The target is a BspC domain-containing protein from Chitinolyticbacter.

Target sequence: MNRLLLPLLLAAPLLASAAEAPQAVSADVIRCYERLLERVPKRTPYSSILASESQLAAGQVERQRSAFSSRISQPVDARVIIRGTGWRERTEVPLWLKCGLNNGQIVTWEVEKRVSQNPS

Starting antibody Fv, numbered sequentially along each chain: VH: QVQLQESGPGLVAPSQSLSITCTVSGFSLKNTIMNWVRQPPGKGLEWLGMILAGGLAFYNSALKSRLSISKDNSKSQVFLKMNSLHTDDTARYYCARAISGSLSYWGQGTTLTVSS VL: DIVLTQSPASLSASVGETVTITCRASGNIYSYLAWYQQKQGKSPQLLVYSASSLADGVPSRFSGSGSGTQYSLKINSLQPEDFGSYYCQHSYYAPITFGGGTKLEIK

Computed backbone of the complex, before any changes:
Amino acid sequence: MNRLLLPLLLAAPLLASAAEAPQAVSADVIRCYERLLERVPKRTPYSSILASESQLAAGQVERQRSAFSSRISQPVDARVIIRGTGWRERTEVPLWLKCGLNNGQIVTWEVEKRVSQNPS
Amino acid sequence: QVQLQESGPGLVAPSQSLSITCTVSGFSLKNTIMNWVRQPPGKGLEWLGMILAGGLAFYNSALKSRLSISKDNSKSQVFLKMNSLHTDDTARYYCARAISGSLSYWGQGTTLTVSS
Amino acid sequence: DIVLTQSPASLSASVGETVTITCRASGNIYSYLAWYQQKQGKSPQLLVYSASSLADGVPSRFSGSGSGTQYSLKINSLQPEDFGSYYCQHSYYAPITFGGGTKLEIK
């Protein structure tokens, strides 16, 4: 009855799998999401959009001069990309929520159905 | 004219819950990010959380499990709830309106004392 | 979470002197930094937003500067009404945090 190794094995796995803390959400991601909450129902077939806190924390800010998207040639100095969903005709649709920035200001935006690993 | 007014219970026993209401006027709560900040006696400012215009809330990391922020746009009210109070929660509690991330308008604050 | 290290924690100065308070962020906050003044018994008041922009009604003897992780508040020619506590605050990331504060006292 002298097995000192069993208690150590049970404790170590719990410590090694410590819960991943949520990453911080940037102001650019927040501003983009709030703009799209307001604009998407007014300008698109989607009645609403949603992104979870974890999806907002995973939102990307690509800081590079480029055209905004394959459909919108507006030059931007940053692009915000958020995984989310939209509601259309009683169906939840996976979306890319996208904003183009110049000098920290939103100059264009788009929602795009997620059919690939990366937005266009 | 922008106005913010906090109201709360004043004195609460340990282990109980706090509810504080911020009543606002002079702007639309629907389009505004609202923040809660506290200050223990003789100490610095501590951010508690914020609620975005769309209703999503973010919280102080150390306090997140005990905090809830909500609002009622039609009543122009923002609510702070904190559970499992202890004496270290004794502080002056402020609501504040953010403009571009800066807290441009502050209420006068309301004092909470947590004491047996 | 971004940590703001504010220095000095306290400072004594005479009317007419120039003082500088610093705020160092643990990561880039992209000039999303504000400065607040708090007089004893009062609510905080915004002095500077976006690192260097003065809020309405703030005297021009106040100035903010910095970028990236290093920021400063400078007060030229101190007046009697400038004594009190000063706080920096970042807002590029949620959660938001404040610096520890600087108490500015009359010498």
């Amino acid at each position: 009855m002298n097995r000192l190794l069993l208690p150590l094995l049970l404790a170590a796995p719990l410590l090694a799998s410590a819960a991943e803390a949520p990453q911080a959400v940037s102001a650019d991601v927040i501003r983009c999401y709030e703009r799209l909450l307001e604009r998407v129902p007014k300008r698109t077939p989607y009645s609403s959009i949603l992104a979870s806190e974890s999806q907002l924390a995973a939102g990307q800010v690509e800081r590079q001069r480029s055209a905004f998207s394959s459909r919108i040639s507006q030059p931007v100095d940053a692009r915000v990309i958020i995984r989310g969903t939209g509601w259309r005709e009683r169906t939840e649709v996976p979306l890319w929520l996208k904003c183009g920035l110049n000098n920290g200001q939103i100059v264009t935006w788009e929602v795009e159905k997620r059919v690939s690993q990366n937005p266009s | 004219q922008v106005q913010l007014q906090e109201s709360g219970p004043g004195l609460v026993a340990p282990s109980q819950s706090l509810s504080i209401t911020c009543t606002v006027s002079g702007f639309s709560l629907k389009n505004t990010i609202m923040n809660w900040v506290r200050q223990p006696p003789g100490k610095g400012l501590e951010w508690l959380g914020m609620i975005l215009a769309g209703g999503l809330a973010f919280y102080n990391s150390a306090l997140k499990s005990r905090l809830s922020i909500s609002k009622d746009n039609s009543k122009s009210q923002v609510f702070l709830k904190m559970n499992s109070l202890h004496t270290d929660d004794t502080a002056r509690y402020y609501c504040a309106r953010a403009i571009s991330g800066s807290l441009s308008y502050w209420g006068q604050g309301t004092t909470l004392t947590v004491s047996s | 979470d971004i940590v703001l290290t504010q220095s000095p924690a306290s400072l004594s100065a005479s009317v007419g002197e120039t003082v500088t308070i610093t705020c160092r962020a643990s990561g880039n906050i992209y000039s999303y930094l504000a400065w607040y003044q708090q007089k004893q018994g009062k609510s905080p008041q915004l002095l500077v937003y976006s690192a260097s922009s003065l809020a309405d009604g703030v005297p021009s003897r106040f100035s903010g500067s910095g970028s990236g992780t290093q920021y400063s508040l400078k007060i030229n020619s101190l007046q009697p009404e400038d004594f009190g506590s000063y706080y920096c605050q970042h807002s590029y990331y949620a959660p938001i945090t404040f610096g520890g504060g600087t108490k500015l006292e009359i010498k």

All structures and binding effects described here are computational predictions rather than measurements.

## Variant 1

Heavy Leu56→Gly with light Tyr93→Ser is predicted to bind far worse than the starting design, which remains the parent. Light Tyr93 lies against target Ala24 and Ser26, whereas heavy Leu56 only grazes the target. Losing the aromatic surface may matter, but the variant cannot be placed reliably.

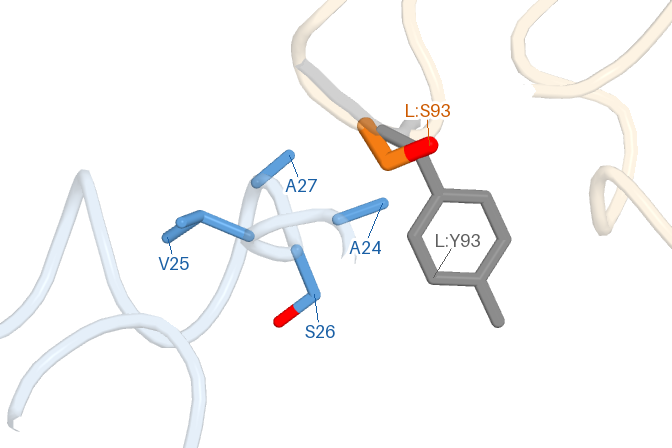
Light Tyr93→Ser on the parent's pose, with the old side chain gray, the new one orange and target Ala24 to Ala27 blue. These views use one predicted model apiece and draw its polar contacts as dashes; only those that persist from model to model count as bonds in the text.

## Variant 2

Light Tyr32→Glu, Tyr92→Phe and Tyr93→Glu give a large predicted loss. In the parent, light Tyr32 hydrogen-bonds to target Arg31, and light Tyr92 to target Asp28 and Arg63. Phenylalanine lacks the hydroxyl for such bonds, though no dependable structure emerges to show which substitution is responsible.

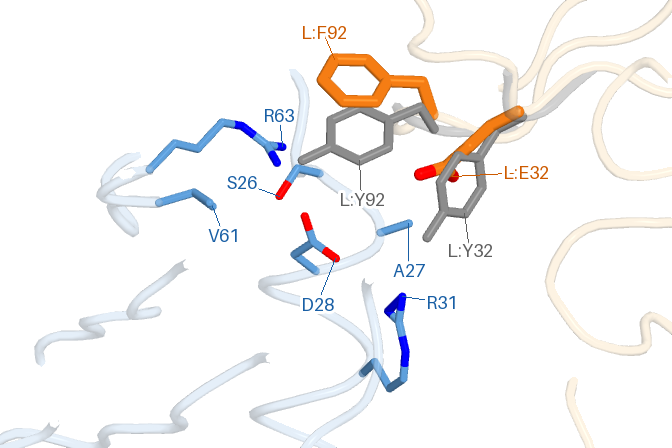
Light Tyr92→Phe and Tyr32→Glu on the parent's pose, near target Asp28, Arg31 and Arg63.

## Variant 3

Heavy Leu52→Val and Phe58→Tyr are expected to reduce affinity sharply. Both original residues touch target Ile30, with the leucine also reaching target Glu34 and the phenylalanine target Val25. Shortening one and adding a hydroxyl to the other may disturb this packing, but the new arrangement is uncertain.

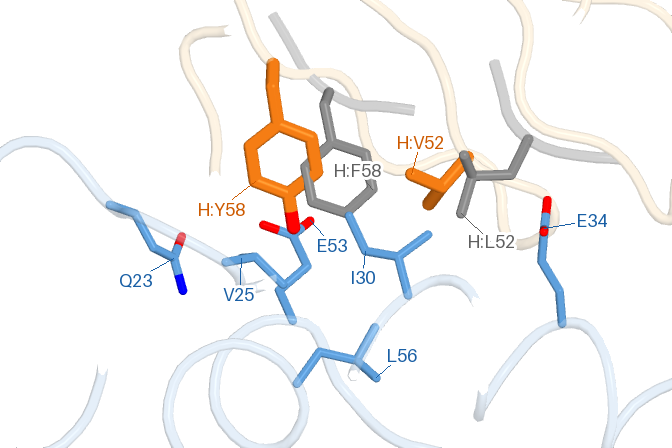
Heavy Phe58→Tyr and Leu52→Val beside target Val25, Ile30 and Glu34.

## Variant 4

With heavy Leu52→Ala, light Tyr30→Arg and light Tyr92→Phe, the antibody is much less likely to bind, by the model. Light Tyr30 rests against target Arg63, where another arginine could be repelled. The other substitutions remove bulk and a hydroxyl. Without a reliable pose, all remain possible causes.

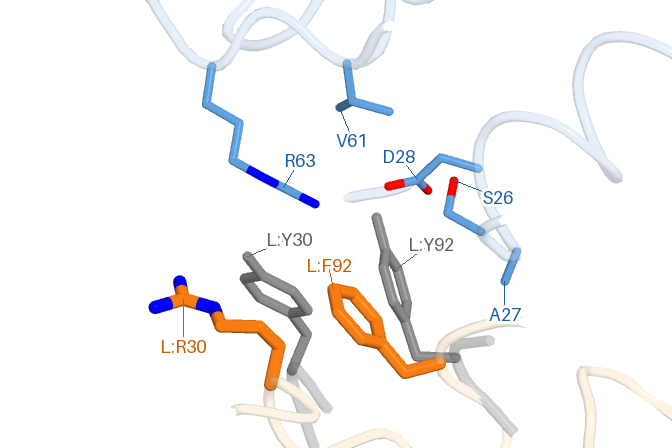
Light Tyr92→Phe and Tyr30→Arg on the parent's pose, near target Asp28 and Arg63.

## Variant 5

Light Ala94→Leu is predicted to bind better. The backbone hydrogen bond to target Val25 persists, and the longer side chain now packs against target Val25 and Ile30. Covering this hydrophobic patch probably explains the gain. This variant becomes the parent.

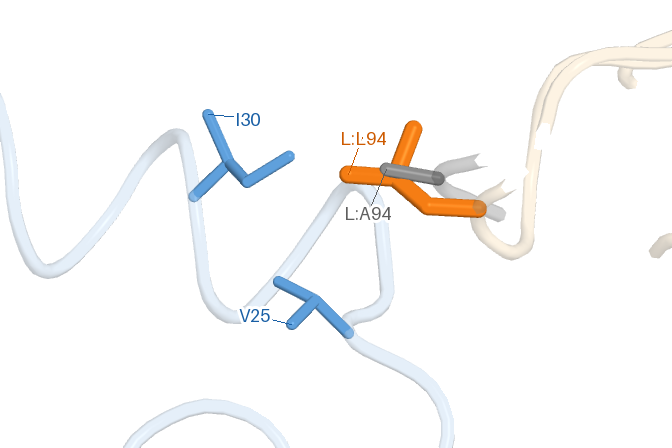
Light Ala94→Leu beside target Val25 and Ile30.

## Variant 6

Pairing heavy Gly101→Leu with light Tyr92→Val brings a predicted loss. The leucine gains contact with target Ala27. The valine keeps the backbone bond to that residue but gives up tyrosine's packing and its bonds to target Asp28 and Arg63. Hydrogen bonds from heavy Gly54 to target Glu34 and light Tyr32 to target Arg31 also disappear. These losses appear to outweigh the new contact.

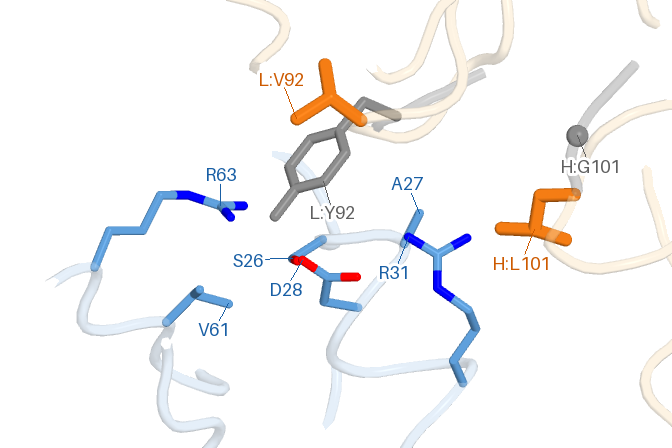
Light Tyr92→Val and heavy Gly101→Leu near target Ala27, Asp28 and Arg63.

## Variant 7

Light Tyr92→His with light Leu94→Phe is predicted to bind far worse. Histidine may fall short of tyrosine's polar partners, and phenylalanine may crowd target Val25 and Ile30. The complex is too uncertain to confirm either reading.

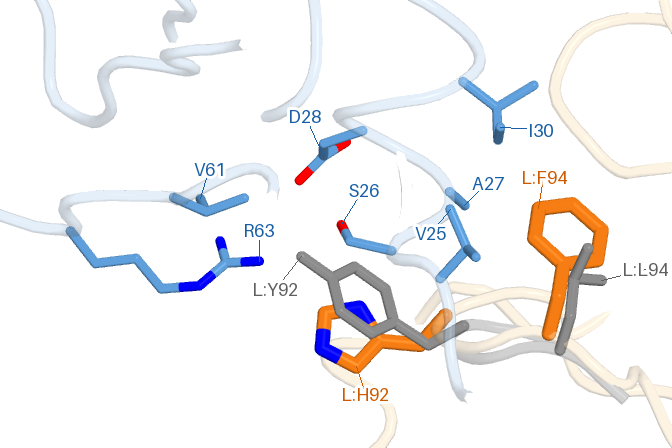
Light Tyr92→His and Leu94→Phe near target Val25, Asp28, Ile30 and Arg63.

## Variant 8

Heavy Ser100→Asp alone produces a large predicted loss. The serine has no stable target contact. Aspartate gains a salt bridge to target Arg35 and a backbone hydrogen bond to target Glu34, but brings its negative charge close to that glutamate. The pose shifts, and light Tyr93 loses its packing against target Ala24. Repulsion and displacement plausibly cost more than the new bonds return.

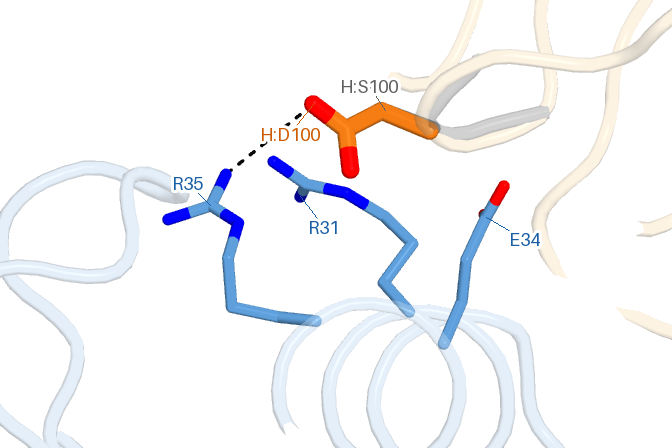
Heavy Ser100→Asp, with the parent laid onto the new pose, near target Arg31, Glu34 and Arg35.

## Variant 9

Light Tyr93→Gln is expected to reduce affinity greatly. Glutamine only brushes the target segment where the ring lay against Ala24 and Ser26. Light Tyr92 also stops packing against target Ser26, while light Tyr32 trades target Ala27 and Arg31 for Asp28. The ring thus seems to position neighbouring contacts as well as supply its own.

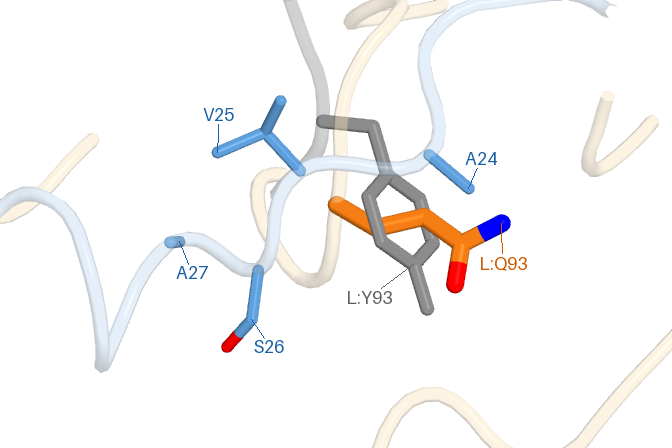
Light Tyr93→Gln beside target Ala24 to Ala27.

## Variant 10

Heavy Ile33→Thr, light Tyr32→Ile and light Ser91→Gly make binding less likely, by the model. Light Ile32 retains neither the packing against target Ala27 nor the hydrogen bond to target Arg31. This is the likeliest cause, since the other replaced residues touch the target only faintly, but it is not isolated.

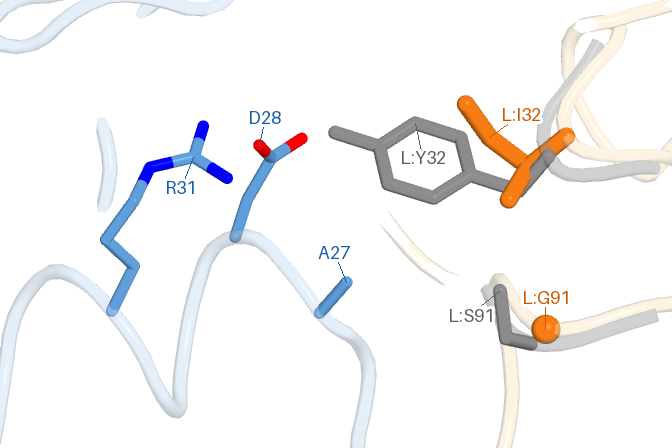
Light Tyr32→Ile and Ser91→Gly near target Ala27, Asp28 and Arg31.

## Variant 11

Heavy Leu52→His, heavy Gly54→His and light Tyr93→Leu are together predicted to bind far worse. The histidines add polar rings to a loop that meets target Ile30 and Glu34, and the light chain again loses its ring against target Ala24 and Ser26. Either change could contribute, and the model finds no convincing placement.

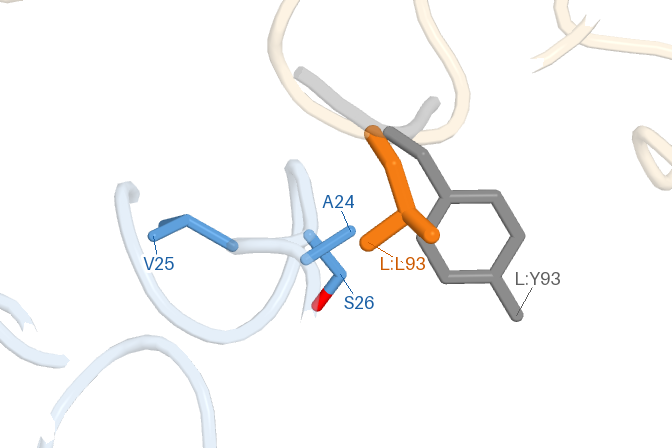
Light Tyr93→Leu on the parent's pose, beside target Ala24, Val25 and Ser26.

## Variant 12

For heavy Leu56→Ile with light Tyr32→Phe, the result is a predicted loss. Heavy Ile56 gains packing against target Tyr33, as does heavy Phe58 against target Leu56. Light Phe32 still touches target Ala27 but loses the hydrogen bond to target Arg31, suggesting that a polar partner for this arginine is worth more than the added packing.

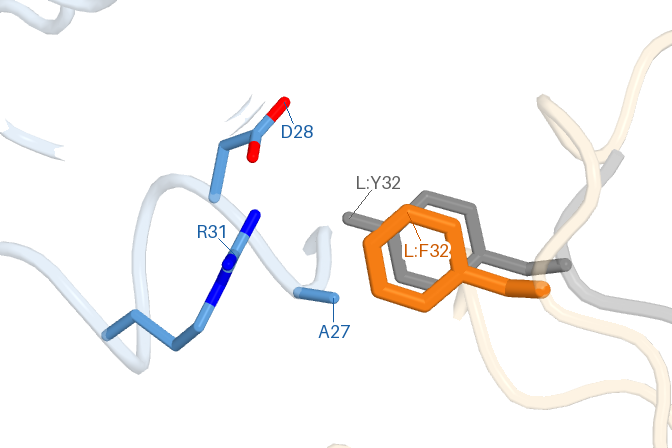
Light Tyr32→Phe near target Ala27, Asp28 and Arg31.

## Variant 13

Heavy Phe58→Leu, heavy Gly101→Leu and light Tyr32→Glu are expected to enhance affinity. Light Glu32 replaces the hydrogen bond to target Arg31 with a salt bridge, and heavy Ser100 now hydrogen-bonds to the same arginine. Heavy Leu101 covers target Ala27 and Ile30, where glycine made no lasting contact. Heavy Leu58 keeps contact with target Glu53 but not Val25.

Elsewhere, heavy Ile33 settles against target Glu34, while heavy Leu52 loses its earlier packing and heavy Gly54 its backbone bond. Charge pairing and hydrophobic burial may both contribute. Light Glu32 and heavy Leu101 each appeared earlier in a predicted loss, but alongside a replacement of light Tyr92. All three substitutions pass into the new parent.

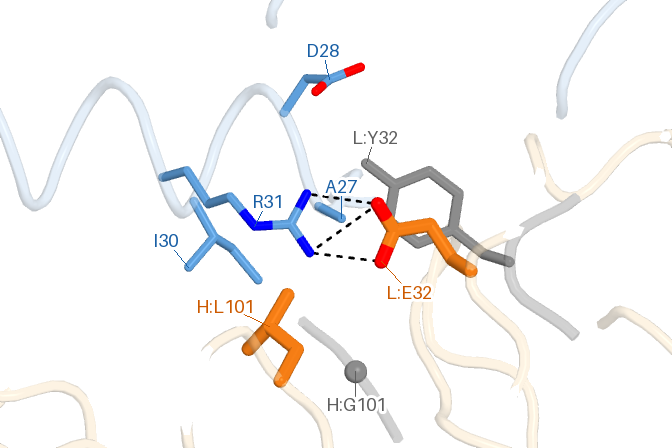
Light Tyr32→Glu and heavy Gly101→Leu near target Ala27, Ile30 and Arg31.

## Variant 14

Light Glu32→Thr and Tyr92→Phe yield a large predicted loss. Threonine scarcely reaches target Arg31, so the salt bridge goes. Phenylalanine keeps the backbone bond to target Ala27 and leans on target Arg63, but lacks the hydroxyl's bonds. New contacts, including a hydrogen bond from light Ser91 to target Arg31, apparently cannot compensate.

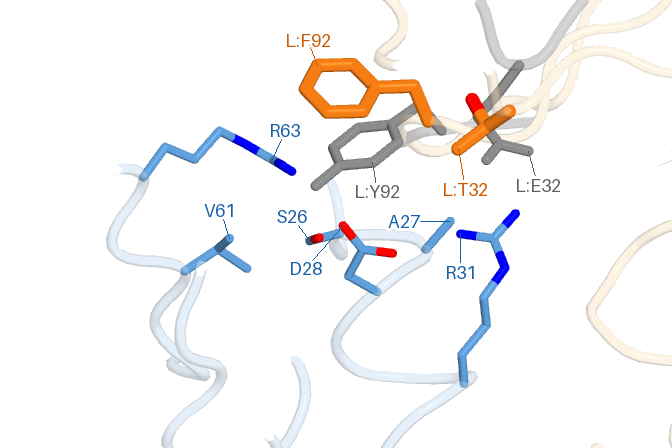
Light Tyr92→Phe and Glu32→Thr near target Asp28, Arg31 and Arg63.

## Variant 15

Carrying heavy Leu58→Arg, light Tyr30→Trp and light Glu32→Trp, the design is far less likely to bind, by the model. Target Arg31 loses its acidic partner, and bulky indoles may fit poorly beside it and target Arg63. No trustworthy pose shows this, or whether heavy Arg58 pairs with target Glu53.

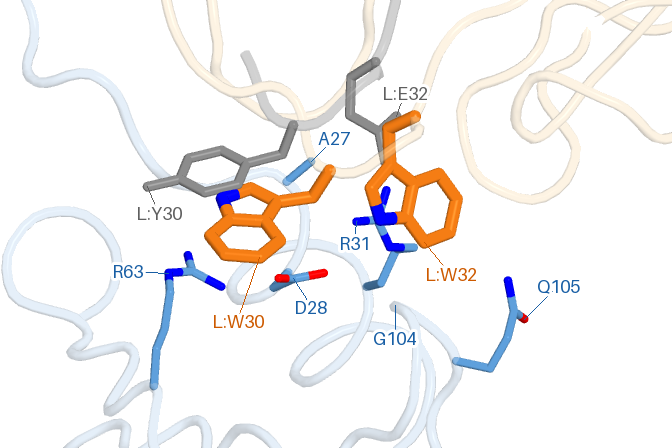
Light Glu32→Trp and Tyr30→Trp on the parent's pose, near target Arg31 and Arg63.

## Variant 16

Heavy Ala53→Ser and Gly54→Asp bring a predicted gain. Serine keeps the backbone hydrogen bond to target Glu34 and adds a side-chain bond to it. Where glycine only skimmed that glutamate, aspartate hydrogen-bonds to target Tyr33 and packs against target Tyr33 and Leu37. Either may secure the loop against the target helix, and both are carried forward.

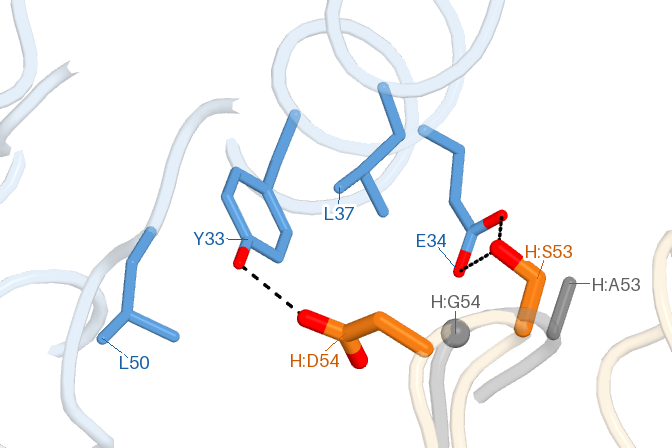
Heavy Gly54→Asp and Ala53→Ser beside target Tyr33, Glu34 and Leu37.

## Variant 17

The combination of heavy Ile33→Tyr, heavy Leu56→Ile and light Tyr92→Asn is predicted to bind far worse. Contacts at the heavy positions change little. Light Asn92 retains only the backbone bond to target Ala27, and light Glu32 now lies near the like-charged target Asp28. Lost tyrosine contacts and repulsion are plausible causes.

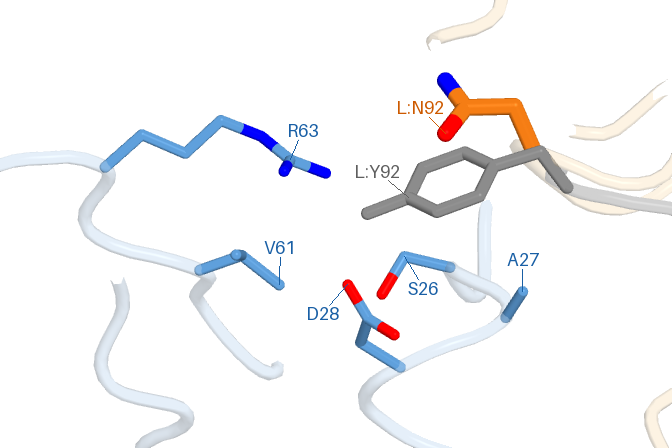
Light Tyr92→Asn near target Ser26, Ala27, Asp28 and Arg63.

## The resulting design

Variant 16 is the best overall and is predicted to bind far better than the starting design. It carries heavy Ala53→Ser, Gly54→Asp, Phe58→Leu and Gly101→Leu, with light Tyr32→Glu and Ala94→Leu.

Final sequence: VH: QVQLQESGPGLVAPSQSLSITCTVSGFSLKNTIMNWVRQPPGKGLEWLGMILSDGLALYNSALKSRLSISKDNSKSQVFLKMNSLHTDDTARYYCARAISLSLSYWGQGTTLTVSS VL: DIVLTQSPASLSASVGETVTITCRASGNIYSELAWYQQKQGKSPQLLVYSASSLADGVPSRFSGSGSGTQYSLKINSLQPEDFGSYYCQHSYYLPITFGGGTKLEIK

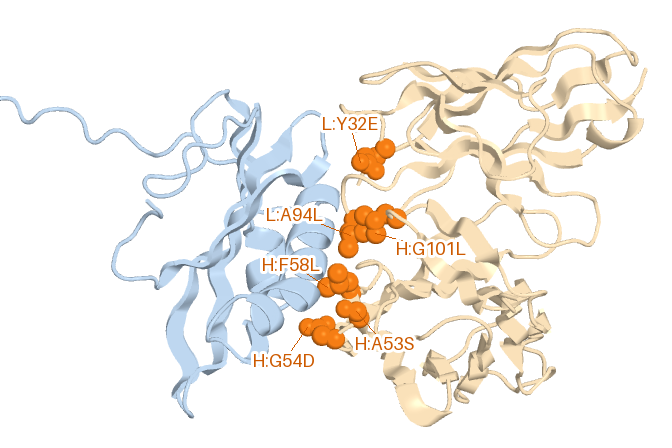
The final complex, with the target pale blue, the antibody pale orange and side chains that differ from the start as orange spheres.

## What the predictions favor

Along target Ala24 to Asp28, the predictions favor tyrosines at light 92 and 93. Both supply packing, and light Tyr92 also hydrogen-bonds to target Asp28 and Arg63. Every variant replacing either is a predicted loss, although only light 93 is tested alone. Leucines at light 94 and heavy 101 suit the hydrophobic surface of target Val25, Ala27 and Ile30, with the clearest evidence for light 94.

Around this core, the favored side chains complement the target's polar groups: light Glu32 and heavy Ser100 for target Arg31, heavy Ser53 for target Glu34, and heavy Asp54 for target Tyr33. Support for these comes largely from combined substitutions. Light Tyr30 rests against target Arg63, while heavy Leu58 packs against target Glu53 and heavy Lys64 forms a salt bridge with it.

The predictions argue against giving up either tyrosine at light 92 and 93, leaving light 32 unable to bond with target Arg31, or placing an acid at heavy 100 beside target Glu34. New contacts appear to help when these interactions are preserved.